Client: What is the target, and where does the binder sit on it?

Consultant: It is a CENP-V/GFA domain-containing protein from Sphingomonadales, possibly just one domain of it. The site centres on a strand near its C-terminus and the flanking loops.

Client: These are the starting sequences.

Target: MLSASCLCGATRYTLSGPIDEVVLCHCGQCRRANGGAFNVAVLADAADVAFDARDAVCEYESSPGKYRAFCSGCGAPVYSRRDDSPGILRLRGGLIDALPAPRRLTVSHRADGWDWIAGVEGRDG

Minibinder, 90 residues: GNLDLGSGNYGPVVTVYVLDDNGKLYPVYIHYFYDKNDPEAIEEIYEEVQEYVEENEELLEEDPDNEDIKEALENLYEVLEELEELLEQQ

This is the structural model for those sequences.
């Protein structure tokens, strides 16, 4: 059982079950939506995510069928979801207090990222 | 200790080519973390890598001179062989 919170505490959830996959996505939408070099997306079955507080959650449709959630109290990105993958939430790993290593770490759209950021795929020292 | 097919404590790393909606090929890099003494975990990874092989062999059939896909397949075959050796050691 993992605990998560946005910066201000208005958005909180728990995540059950082992962490199967984390995706590091360098695409332009992920960089802009999350304010970093890449998004850390923790893939979770929505049934494994129990919100303790979600009244501050707002969603933005960034492209057809793709929704990006954020906390209206502090702006923290919370998750994204897609209509074509119902029941899957892509949680923002930075909100999770103690995120363990996933079974599988996938690096996506690395070519859209910045060359000077060390990536997992090559394990720059 | 743990099998280190990549840097540090990470397991095997594979490159898998996929098609986007516009038919453009791009690579995805997949890193596994697992207990090398857990044969069920090793078998699960093995089956996933076999699926990547099948997918990338189909891509290569459509583009037989693609050196990037050939290189990714060589990596995938090597990882399968290493996983088979781990299973034999159980």
């Amino acid at each position: 059982m993992l605990s998560a919170s946005c910066l201000c505490g208005a958005t909180r959830y728990t995540l059950s079950g082992p962490i199967d996959e984390v995706v590091l996505c360098h695409c332009g939408q992920c960089r802009r939506a999350n304010g970093g070099a890449f998004n850390v997306a923790v893939l979770a079955d929505a049934a494994d995510v129990a919100f303790d507080a979600r009244d501050a959650v707002c969603e933005y449709e960034s492209s057809p069928g793709k929704y990006r959630a954020f906390c209206s109290g502090c702006g923290a990105p919370v998750y994204s979801r897609r209509d074509d993958s119902p029941g899957i939430l892509r949680l923002r790993g930075g909100l999770i207090d103690a995120l363990p290593a996933p079974r599988r770490l996938t690096v996506s759209h690395r070519a859209d990222g910045w060359d000077w950021i060390a990536g997992v795929e090559g394990r720059d020292g | 200790g743990n099998l280190d097919l990549g840097s540090g404590n990470y397991g095997p790393v594979v490159t898998v080519y996929v098609l986007d909606d516009n038919g453009k090929l791009y690579p995805v890099y997949i890193h596994y973390f697992y207990d090398k003494n857990d044969p069920e975990a090793i078998e699960e990874i093995y089956e996933e890598v076999q699926e990547y092989v099948e997918e990338n062999e189909e891509l290569l059939e459509e583009d037989p001179d693609n050196e990037d896909i050939k290189e990714a397949l060589e990596n995938l075959y090597e990882v399968l062989e290493e996983l088979e050796e781990l299973l034999e050691q159980q």

Each step makes substitutions in the best binder so far, the parent sequence. How should I read your answers?

Consultant: All structures and binding outcomes here are computer predictions, not measurements.

Client: The first step combines I30A and H31Y in the binder's second strand with E48I and Y52V in its first helix.

Consultant: Ile30 rests against target Arg104, which Tyr52 grazes. His31 makes a backbone hydrogen bond with target Leu105 and touches Val120 and Glu121, while Glu48 forms salt bridges to target Arg103 and Arg104. The variant is predicted to bind far more weakly. No reliable pose emerges, and no single substitution can be blamed.

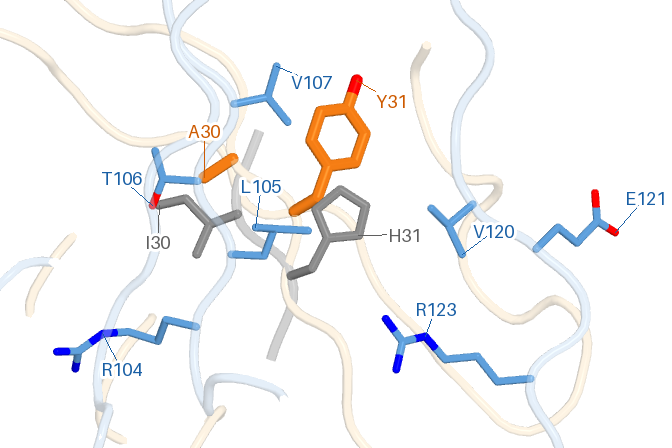
H31Y and I30A near target Arg104, Leu105, Val120 and Glu121, with old side chains gray, new ones orange and target residues blue. Dashes in these pictures mark polar contacts in a single prediction; some don't hold up in repeat predictions, and the text doesn't count them.

Client: What about S7N, Y26L, Y32F and E48S?

Consultant: Ser7, in a loop, has no lasting target contact. On the second strand, Tyr26 touches target His109 and Tyr32 touches Arg104; Glu48 bridges both arginines. This set is expected to hurt. Phe32 retains its contact, but Leu26 only brushes His109, Ser48 offers just a hydrogen bond to Arg104, and binder His31 loses target Val120. The missing salt bridges may contribute.

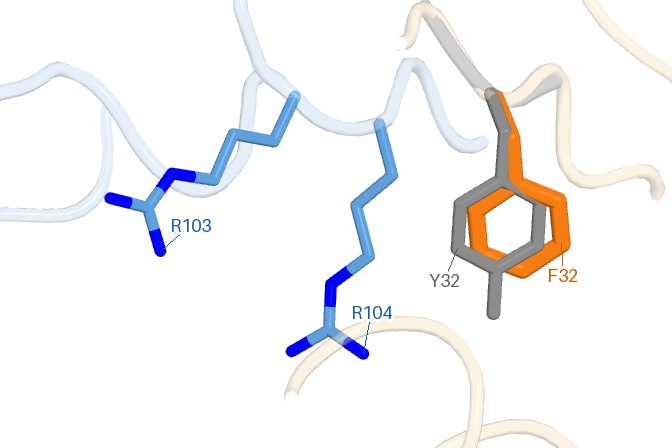
Y32F beside target Arg103 and Arg104.

Client: And E48H with Y52F?

Consultant: Both helix residues face target Arg104, Glu48 pairing with its charge and Tyr52 hardly reaching it. The variant scores below the parent sequence. His48 lies against Arg104 without a salt bridge, and Phe52 has no steady contact. Binder Phe33 gains packing on target Arg103, which apparently cannot make up for the lost charge pairing.

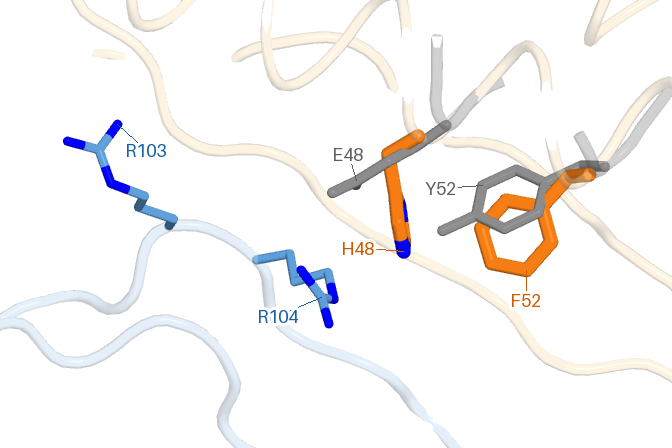
E48H and Y52F with target Arg103 and Arg104.

Client: Suppose we pair I30A with Y32E.

Consultant: Ile30 and Tyr32 project from the same face of the strand onto target Arg104. The predicted effect is strongly negative. The model cannot place the binder with confidence. A glutamate beside an arginine sounds attractive, but these substitutions probably strip away the surface that supports the arginine's long side chain.

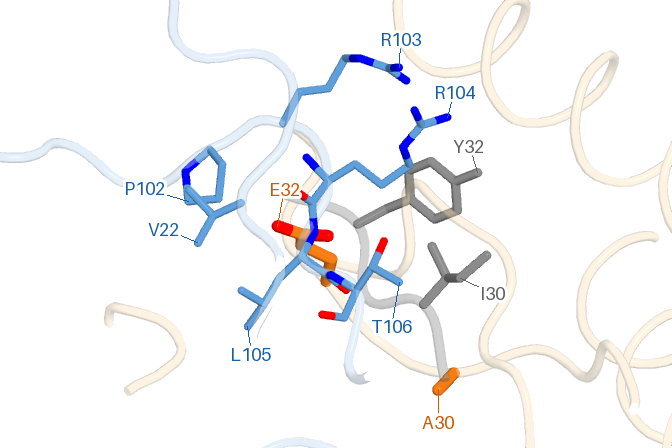
Y32E and I30A, laid onto the parent sequence's pose, near target Arg103, Arg104 and Thr106.

Client: How do I30T, Y32E, F33M and E48K fare?

Consultant: Ile30, Tyr32 and Glu48 all meet target Arg104. Phe33, in the loop after the strand, touches target Pro102 and Leu105 and bonds backbone to backbone with Arg103. Together they are predicted to impair binding severely, leaving no dependable pose. Reduced packing and a lysine facing the arginines are both plausible causes.

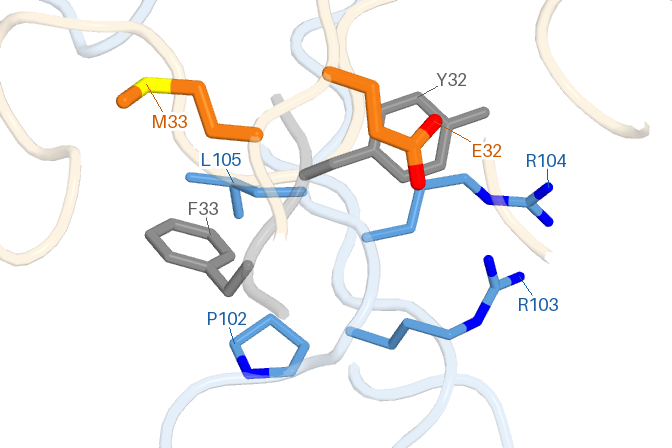
F33M and Y32E, overlaid on the parent sequence's pose, with target Pro102, Arg103, Arg104 and Leu105.

Client: What does Y32D do alone?

Consultant: It removes the ring lying against target Arg104. The variant scores far below the parent sequence and has no trustworthy pose. Here one substitution suffices, suggesting that a negative charge cannot stand in for the ring. Aspartate offers little packing surface and is also a poor strand former.

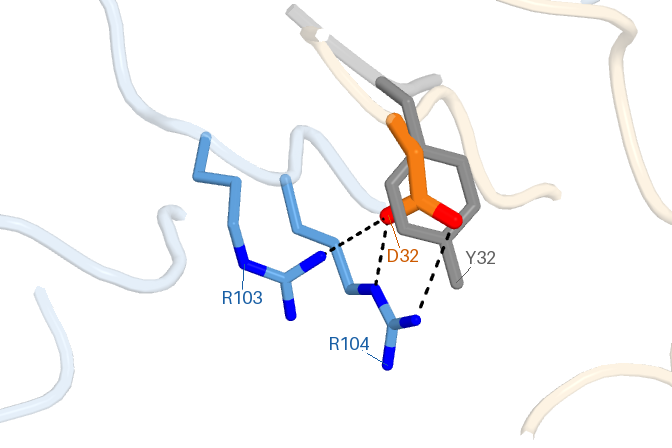
Y32D next to target Arg103 and Arg104.

Client: Next come I30V and E48Q.

Consultant: Ile30 supports target Arg104, and Glu48 pairs with that residue and Arg103. The design is predicted to bind more weakly. Val30 still touches Arg104, and Gln48 both packs against it and hydrogen-bonds to it, while binder His31 loses target Glu121. Glutamine keeps glutamate's shape without its charge, which points to the charge mattering, though the smaller valine may share responsibility.

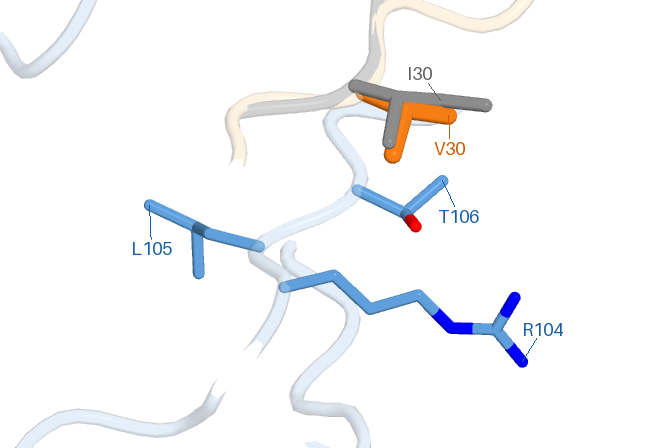
I30V near target Arg104, Leu105 and Thr106.

Client: What happens with E44K and E48M?

Consultant: Glu44, one helical turn from Glu48, also forms a salt bridge with target Arg103, although it sits near the like charge of target Asp20. The pair is expected to hurt badly. No convincing complex is predicted, probably because both acids facing the arginines disappear and a positive charge arrives.

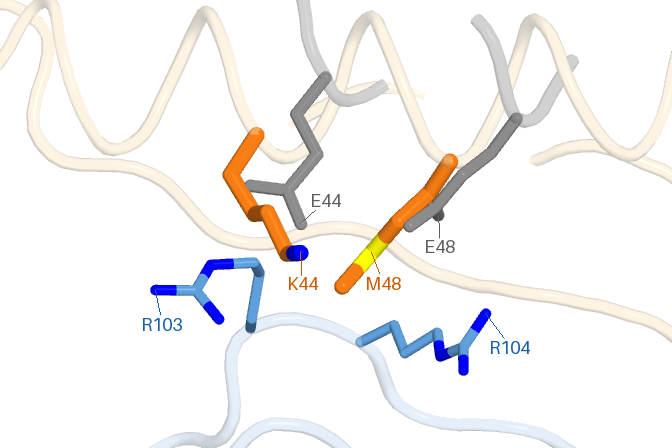
E48M and E44K with target Arg103 and Arg104.

Client: And Y29L together with F33W?

Consultant: Tyr29, on the second strand, makes a backbone hydrogen bond with target Val107 and touches Val107, Arg110 and Glu121. Phe33 lies against target Pro102 and Leu105. This variant is predicted to bind much more weakly, with its placement uncertain. Leucine may cover too little, or tryptophan may crowd the loop; the two cannot be separated.

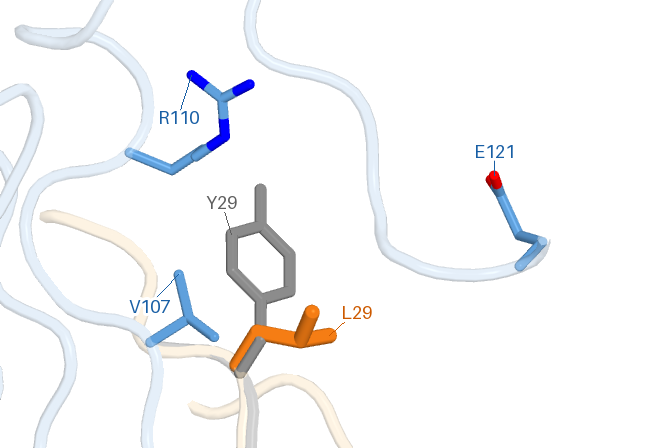
Y29L among target Val107, Arg110 and Glu121.

Client: How about E48K and Y52W?

Consultant: Glu48 holds its two salt bridges, and Tyr52 just skims target Arg104. The effect on predicted binding is large and negative. The model settles on no credible pose. Lysine would turn attraction to the arginines into repulsion, though the bulkier tryptophan could also interfere.

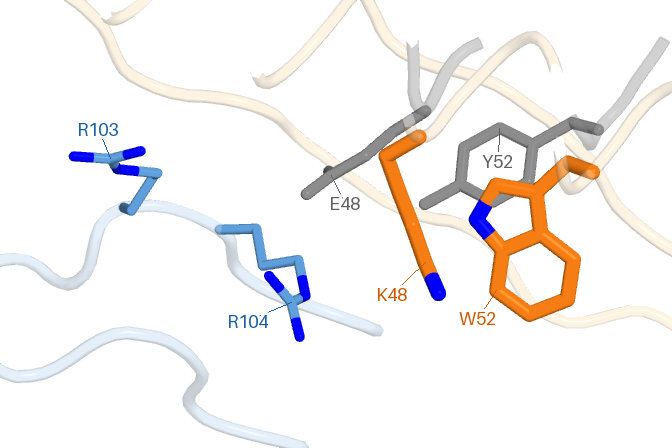
E48K and Y52W beside target Arg103 and Arg104.

Client: What about I30L by itself?

Consultant: Ile30 leans on target Arg104. Swapping it for its isomer is predicted to impair binding. Leu30 keeps that contact and adds target Thr106, so the contacts do not explain the result. Isoleucine's branching close to the backbone may suit the strand better.

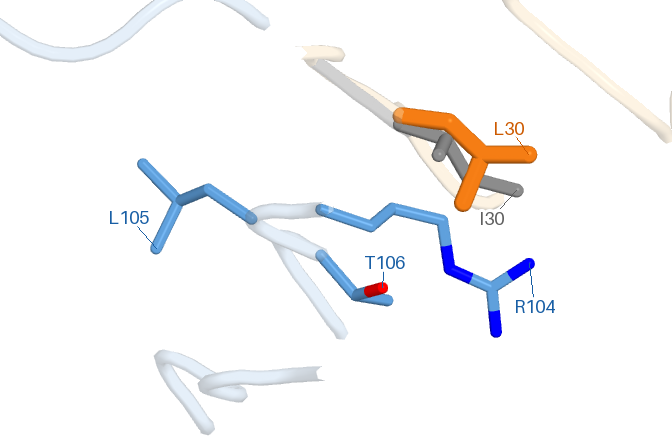
I30L near target Arg104, Leu105 and Thr106.

Client: And H31S by itself?

Consultant: His31 bonds to the backbone of target Leu105 and touches Val120 and Glu121. The serine variant is predicted to bind more tightly and becomes the parent sequence. Ser31 keeps the backbone bond but gives up the other two contacts, and the pose shifts. Binder Tyr10 now reaches target Ala101 and Tyr32 reaches Arg103, while Phe33 leaves Pro102 and Leu105. A smaller side chain may let the binder settle more comfortably along the target strand.

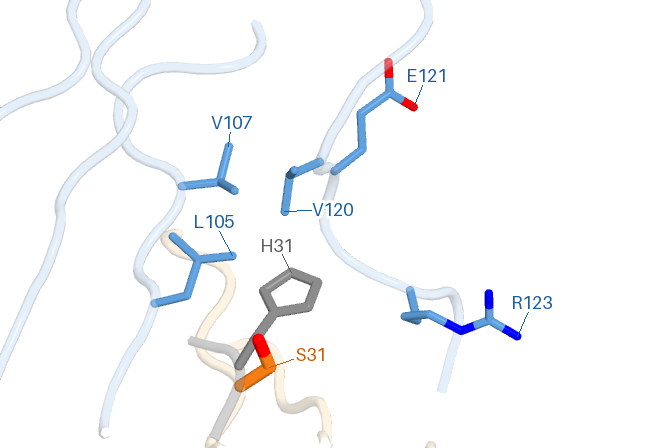
H31S with target Leu105, Val107, Val120 and Glu121.

Client: From there, what do Y26Q and V28D do?

Consultant: Tyr26 touches target His109, and Val28, on the same strand, touches Thr106 and Ser108. This pair is expected to help, so both carry forward. Gln26 stays against His109; Asp28 keeps Thr106 and hydrogen-bonds to Ser108. The binder's Asp20 also gains a hydrogen bond to His109. Polar side chains seem to suit this polar patch, though neither substitution can be credited alone.

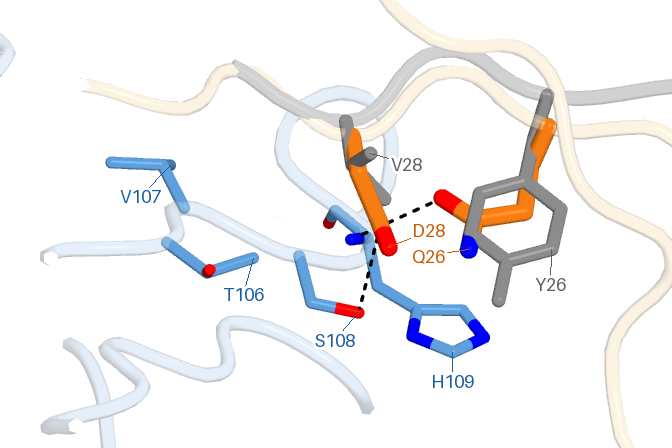
V28D and Y26Q along target Thr106, Ser108 and His109.

Client: Now take Y32F with E48L.

Consultant: Tyr32 packs against target Arg103 and Arg104, and Glu48 forms salt bridges with both. The result scores well below the parent sequence, a large drop. Phe32 and Leu48 each touch only Arg104. Binder Asp28 gains packing on target Ser108, but binder Asp20 loses its bond to His109. The likeliest cost is leaving the arginines without Glu48's charge.

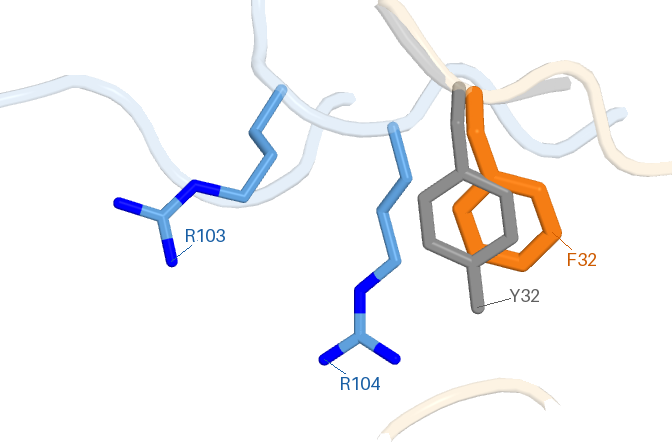
Y32F shown with target Arg103 and Arg104.

Client: What about D4E, Y32F, Y52M and E88A?

Consultant: Asp4, in a loop, and Glu88, in the second helix, have no persistent target contacts. Tyr32 lies on both target arginines, and Tyr52 grazes Arg104. The combination is predicted to improve binding, and all four enter the parent sequence. Phe32 retains both contacts, Met52 still only grazes Arg104, and binder Glu44 loses its salt bridge to Arg103, so the contacts offer no clear explanation. Phenylalanine does appear acceptable here, which casts suspicion on E48L in the previous step.

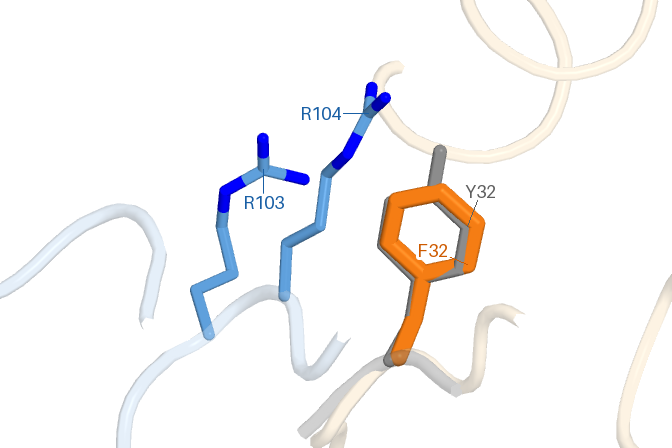
Y32F alongside target Arg103 and Arg104.

Client: And Y29F, S31R, I45W and E48M?

Consultant: Tyr29 and Ser31 make backbone bonds to target Val107 and Leu105, with Tyr29 also touching Arg110. Ile45, in the first helix, skims target Arg103, while Glu48 bridges both arginines. These substitutions are expected to hurt greatly. The backbone bonds survive and Phe29 adds target Glu121 and Arg123, but Trp45 and Met48 scarcely reach Arg103 and Arg104, respectively. Binder Phe33 and Glu44 regain their starting contacts, whereas Tyr10 loses target Ala101 and Pro102, and Asp21 loses its salt bridge to target Lys66. Removing Glu48's charge and enlarging position 31 may both contribute.

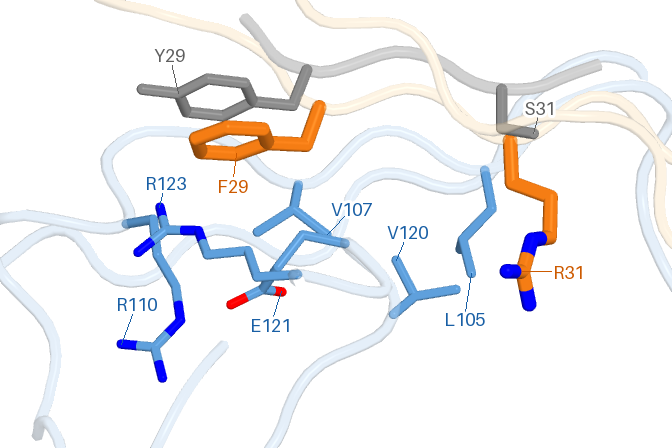
Y29F and S31R near target Leu105, Val107, Arg110, Glu121 and Arg123.

Client: Which design comes out best overall?

Consultant: The one carrying D4E, Y26Q, V28D, H31S, Y32F, Y52M and E88A. It has a confidently modelled interface and is predicted to bind far more tightly than the start.

Its sequence: GNLELGSGNYGPVVTVYVLDDNGKLQPDYISFFYDKNDPEAIEEIYEEVQEMVEENEELLEEDPDNEDIKEALENLYEVLEELEELLAQQ

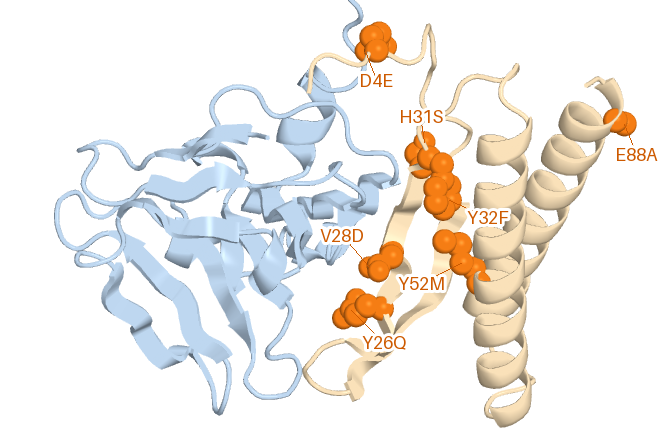
The whole final complex, with the target pale blue, the binder pale orange and side chains that differ from the start as orange spheres.

Client: So what does this target want from a binder?

Consultant: The predictions favor a strand whose backbone pairs with target Arg103, Leu105 and Val107 through binder positions 33, 31 and 29. The two target arginines, Arg103 and Arg104, appear to want both packing and charge: isoleucine at binder position 30, an aromatic ring at 32 and glutamate at 48. Every variant replacing Glu48 scores below its parent sequence, although each carries other substitutions too.

A small serine is favored at 31, as is the polar pair Gln26 and Asp28 facing target His109 and Ser108. The best design also keeps Tyr29 against target Val107 and Arg110, Phe33 against Arg103, Tyr10 against Ala101 and Leu105, and Asp21 paired with target Lys66 and Arg82.

The predictions argue against acids at 32, leucine or smaller residues at 30, and neutral or positive residues at 48. Extra contacts alone are no guide to tighter predicted binding.